Scientist: The target, a phage repressor protein or one domain of it, ends in a phenylalanine that lies in the binding site. Its sequence is MVVNTQKLKGKIVEKNTTQENVAKLCGMDRTTFYRKMKKGGDDFTIGEIHSMVSGIPLTKDEAMEIFF

The starting nanobody, numbered sequentially rather than by an antibody scheme, is QVQLQESGGGLVQAGGSLRLSCAASGRTSSIYATGWFRQAPGKEREFVATILLELGLTYYTDSVKGRFTISRDNAKNTVYLQMNSLKPDDTAVYYCAAITSDSFRPEIEEEYDYWGQGTQVTVSS

Colleague: That residue is the target's F68, and the binder's CDR2 and CDR3 both touch it. Every structure and binding effect here is computed by a predictive model, not measured.

Scientist: The first variant has L52→M and G56→Q in CDR2, with R105→L in CDR3. L52 rests against the target's I46 and F68, while G56 grazes K60 and R105 grazes D42. What happens?

Colleague: Predicted binding is reduced, and no reliable pose emerges. Losing a flexible glycine or a positive charge near D42 could each matter.

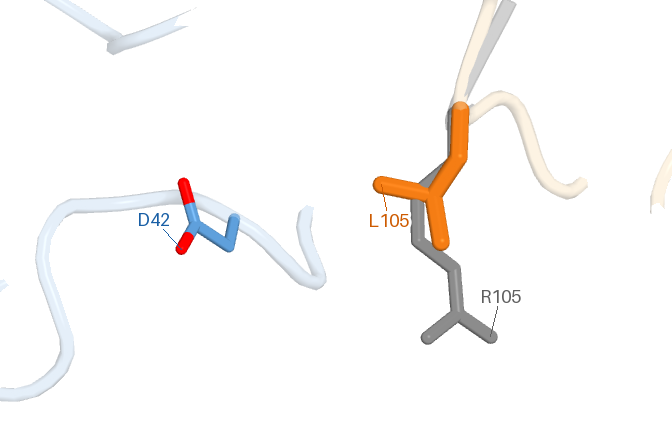
R105→L near target D42, overlaid on the parent's pose, with the old side chain gray, the new one orange and target residues blue. Here and below, any dashes link polar atoms that lie close in one sampled model; the text goes by what most predictions agree on, which may be fewer bonds.

Scientist: What about L55→F, F104→Y and P106→R? L55 touches the target's H50 and V53, F104 covers M1, T45, I46, I49 and F68, and P106 meets M1.

Colleague: These are expected to hurt. The binder's placement becomes uncertain, perhaps because a hydroxyl and a charge suit that greasy patch poorly.

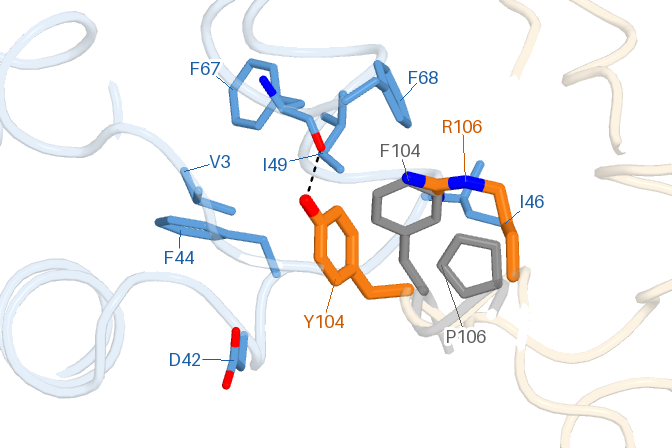
F104→Y and P106→R with target residues including D42, I46, I49 and F68.

Scientist: And L55→Y, at that same contact, with S103→N, where serine brushes the target's I46?

Colleague: The predicted effect is negative, with no dependable pose. A ring may fit the target helix less well than leucine, though neither aromatic is tested alone.

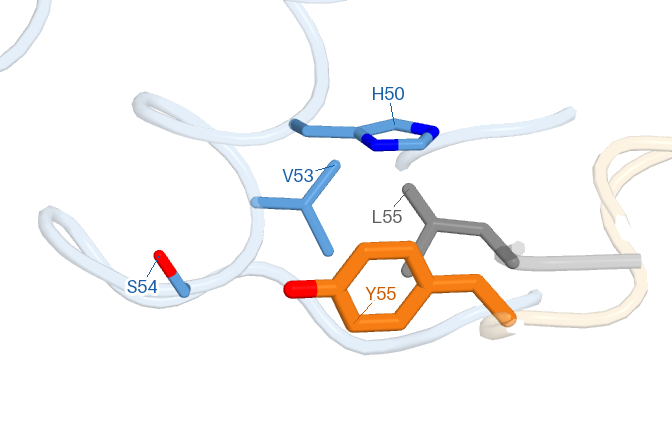
L55→Y beside target H50, V53 and S54.

Scientist: Binder L57 lies across the target's K60, A63, M64 and F68, and T58 skims the latter two. How do L57→T and T58→I fare?

Colleague: They are expected to reduce affinity, and the model cannot settle on a complex. Short, polar threonine probably covers less of that surface than leucine.

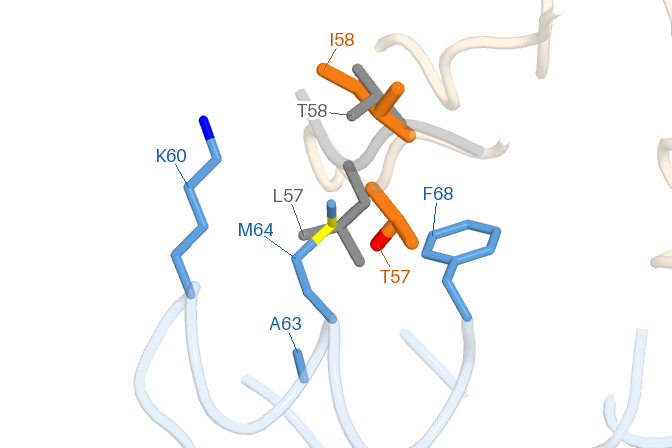
L57→T and T58→I overlaid on the parent's pose, near target K60, A63, M64 and F68.

Scientist: Consider Y32→V in CDR1, E54→H and D102→N. Y32 touches the target's I46, and E54 hydrogen-bonds to H50. D102 bonds to T45 and the backbone of I46 and G47.

Colleague: Predicted binding is about unchanged, so the parent sequence stays. V32 still touches I46, and H54 meets H50 without the hydrogen bond. N102 keeps most of aspartate's bonds, losing one to I46, which suggests that shape and polarity matter more there than charge.

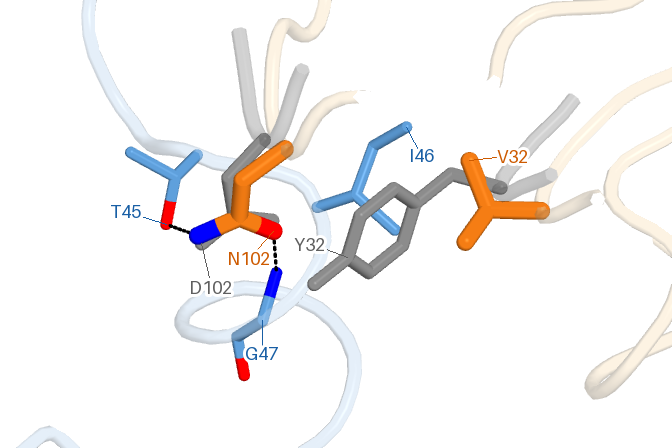
D102→N and Y32→V around target T45, I46 and G47.

Scientist: Suppose we take L55→Q, T58→L and P106→L, changing contacts with the target's H50 and V53, M64 and F68, and M1, respectively?

Colleague: The combination is expected to hurt, and its pose is unresolved. Glutamine puts a polar group against V53, and leucine lacks proline's rigidity, so either could be responsible.

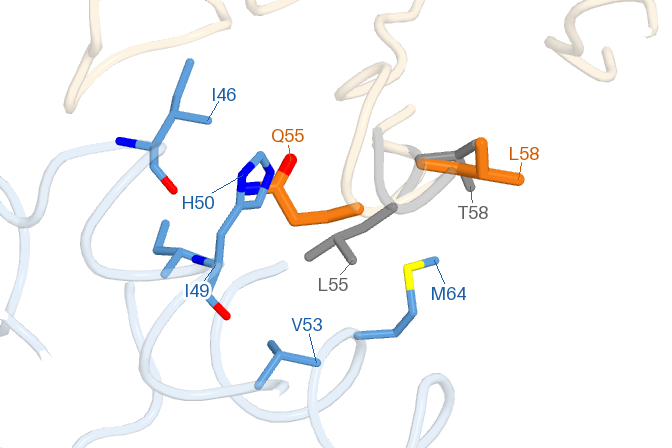
L55→Q and T58→L overlaid on the parent's pose, near target H50, V53 and M64.

Scientist: What of S101→Y, D102→L and P106→W? S101 only grazes the target's I46, D102 makes its hydrogen bonds, and P106 sits on M1.

Colleague: Predicted binding falls, with no trustworthy arrangement. Leucine's side chain cannot hydrogen-bond, and the two added rings may crowd CDR3.

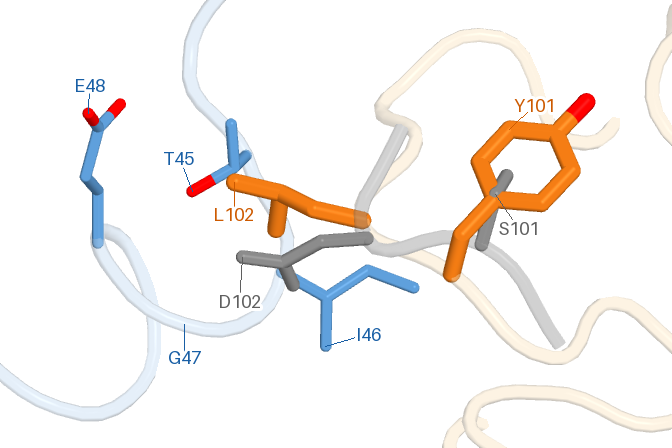
D102→L and S101→Y overlaid on the parent's pose, beside target T45 through E48.

Scientist: How about L52→M, against the target's I46 and F68, paired with E54→L, at the bond to H50?

Colleague: The predicted effect is negative, and the pose is again in doubt. Both variants with M52 suffer, while E54's bond seemed dispensable earlier, so methionine is a suspect, though never isolated.

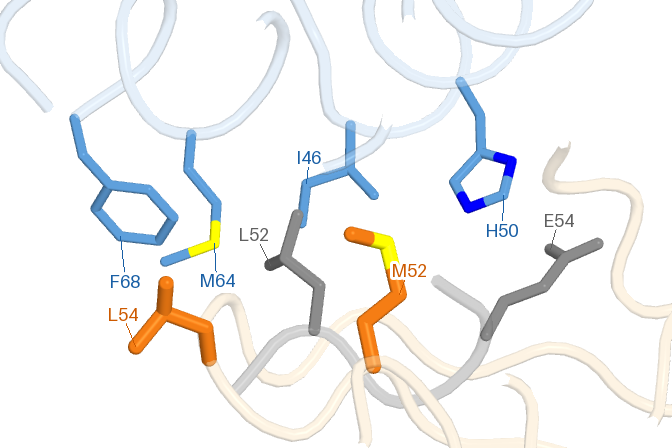
L52→M and E54→L with target I46, H50, M64 and F68.

Scientist: Take T58→M and E107→M. T58 lightly meets the target's M64 and F68, and E107 hydrogen-bonds to the backbone of M1.

Colleague: This pair is expected to reduce affinity. No convincing complex forms, possibly because methionine cannot replace glutamate's bond to the start of the target chain.

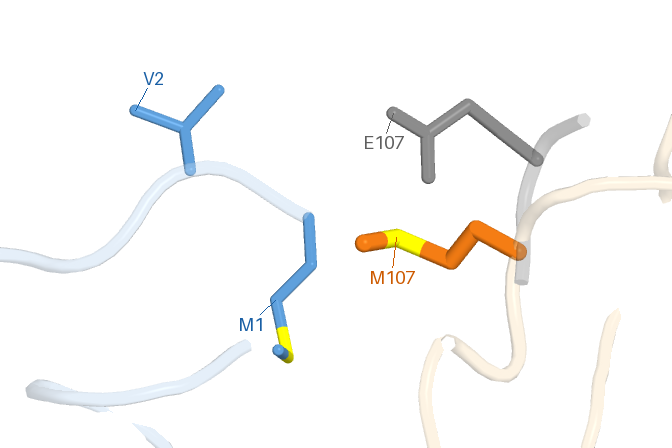
E107→M beside target M1 and V2.

Scientist: And Y32→Q, T58→Y and F104→L? The old residues touch the target's I46, skim M64 and F68, and cover the patch between M1 and I49, respectively.

Colleague: Predicted binding is improved, and this becomes the parent sequence. Q32 still touches I46, Y58 packs against K60 and M64, and L104 keeps M1, I46 and F68. Binder L55 gains I49, while E54 loses its bond to H50. Tyrosine's broad ring may cover M64 better, and a smaller residue at 104 may ease the fit, but the credit cannot be divided.

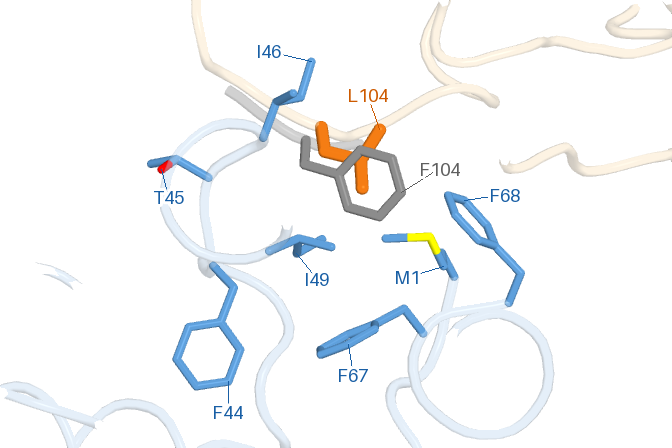
F104→L amid target residues including M1, I46, I49 and F68.

Scientist: From there, what do D102→T and S103→I do? D102 bonds to the target's T45, I46 and G47, and S103 brushes I46.

Colleague: They are expected to hurt badly, leaving no credible pose. D102 caps the start of a target helix, where backbone NH groups need acceptors, and threonine probably cannot reach them as aspartate or asparagine does.

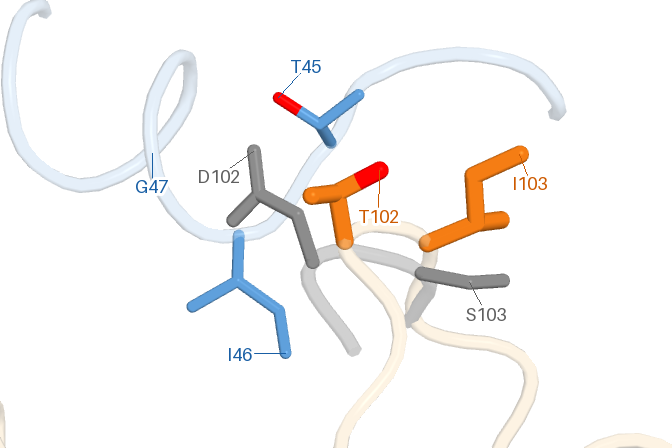
D102→T and S103→I beside target T45, I46 and G47.

Scientist: What about L53→W in CDR2 and E111→Y in CDR3? Neither old residue touches the target consistently.

Colleague: They are expected to enhance affinity, and both join the parent sequence. Neither new ring makes steady contact, though binder R105 gains a hydrogen bond to the backbone of the target's D42. The loops may shift, but the contacts don't explain how.

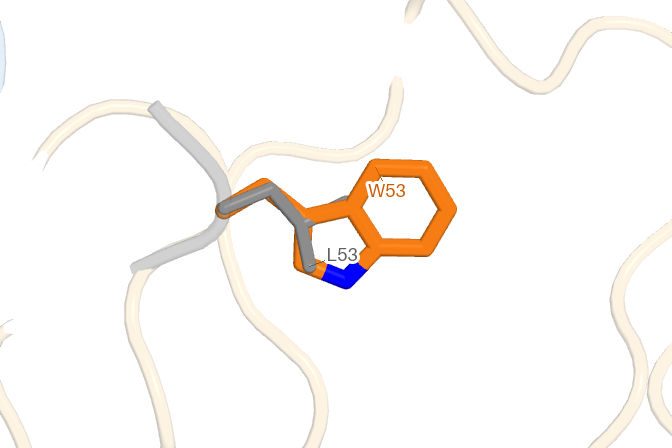
L53→W, with no target residue close enough to draw.

Scientist: Now G56→T and Y59→H? G56's backbone bonds to the target's K60, and Y59 lies against M1 and F68.

Colleague: Predicted binding is reduced. T56 preserves the backbone bond, but H59 touches only F68. The smaller ring probably cannot span both target residues.

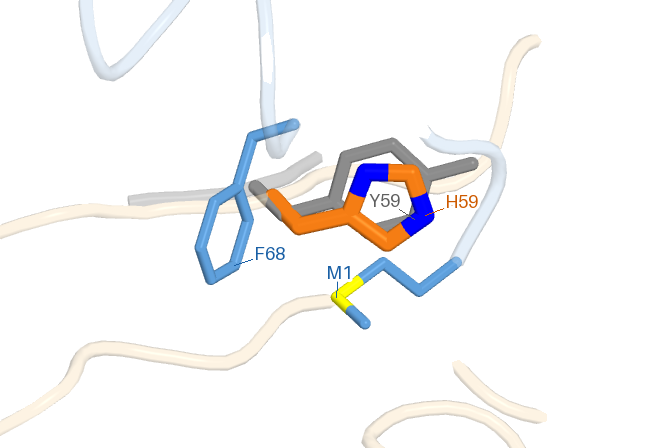
Y59→H with target M1 and F68.

Scientist: How does D102→K do with L104→F? D102 caps the target helix, and L104 touches M1, I46 and F68.

Colleague: The predicted effect is strongly negative. F104 keeps leucine's partners, but K102 retains only the backbone-to-backbone bond with I46. Lysine cannot accept those side-chain hydrogen bonds, and positive charge suits the start of a helix poorly, so it is the likelier cause.

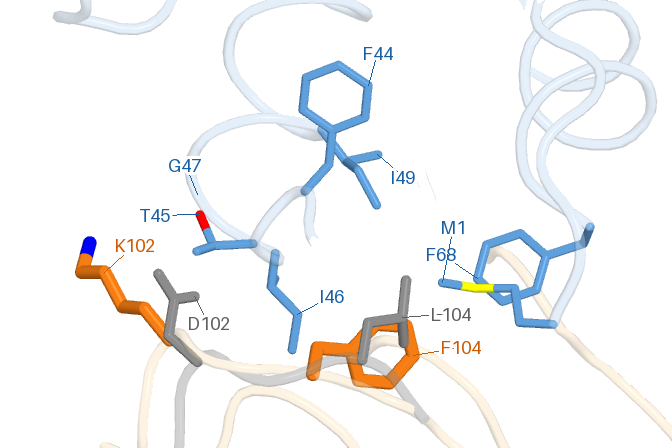
L104→F and D102→K with target residues including M1, T45, I46, G47 and F68.

Scientist: And L104→F, at that same patch, with Y58→T, where tyrosine rests on the target's M64?

Colleague: Restoring these starting residues is expected to hurt. T58 only skims M64 and F68, F104 gains no partners, and R105 loses its bond to D42. This supports Y58 and L104 as a pair. The drop is smaller than before, which further implicates K102.

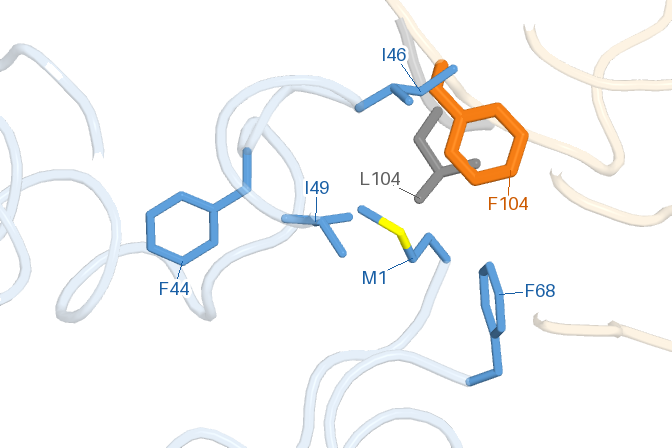
L104→F near target M1, F44, I46, I49 and F68.

Scientist: What about I99→K and S103→R in CDR3? I99 makes no steady contact, and S103 grazes the target's I46.

Colleague: Predicted binding is greatly improved, and both mutations are kept. Yet K99 and R103 only brush I46. Binder Q32 and L104 lose I46, L104 gains I49, and R105 trades its backbone bond for packing and a salt bridge with the target's D42. The new charges may reposition CDR3, but their own contacts don't explain the gain.

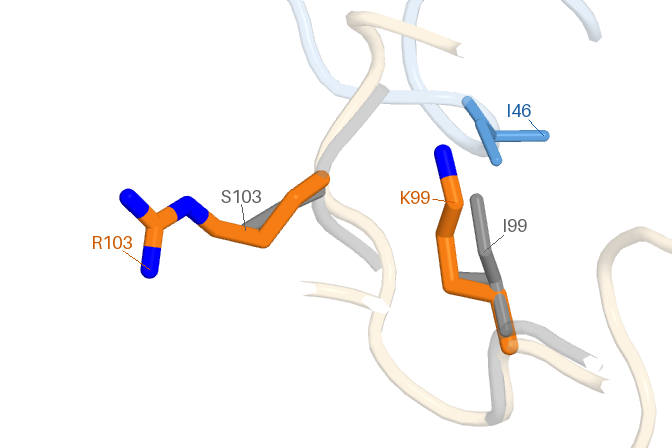
S103→R and I99→K near target I46.

Scientist: Which design comes out best overall?

Colleague: That one, with predicted binding far better than at the start and a confidently modelled interface. It carries Y32→Q, L53→W, T58→Y, I99→K, S103→R, F104→L and E111→Y, giving QVQLQESGGGLVQAGGSLRLSCAASGRTSSIQATGWFRQAPGKEREFVATILWELGLYYYTDSVKGRFTISRDNAKNTVYLQMNSLKPDDTAVYYCAAKTSDRLRPEIEEYYDYWGQGTQVTVSS

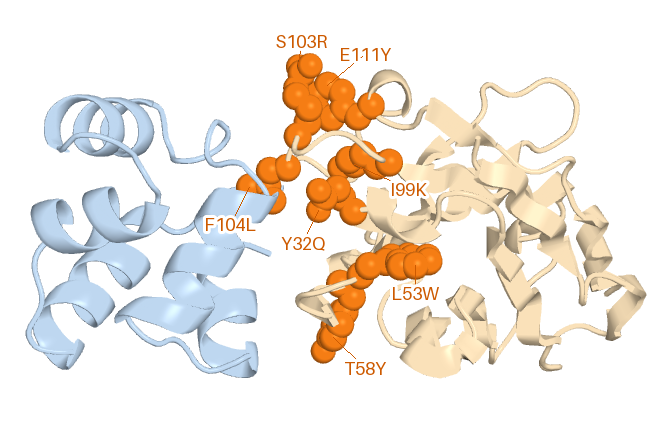
The final complex, target pale blue and binder pale orange, with side chains that differ from the start as orange spheres.

Scientist: So what does this target want from a binder?

Colleague: The predictions favor hydrophobic cover around the target's F68, with polar anchors alongside. In the binder's CDR2, that means leucines at 52, 55 and 57, against the target's I46, V53 and M64 respectively, plus tyrosines at 58 and 59 for M64, M1 and F68. In CDR3, they favor aspartate, or perhaps asparagine, at 102 to cap the helix, L104 and P106 against M1 and F68, and R105 to pair with D42. K99 with R103, and W53 with Y111, appear to help indirectly.

They disfavor lysine, leucine or threonine at 102, aromatic or polar replacements for L55, and smaller residues at 57 or 59. Every variant combines mutations, so each single-position preference remains an inference.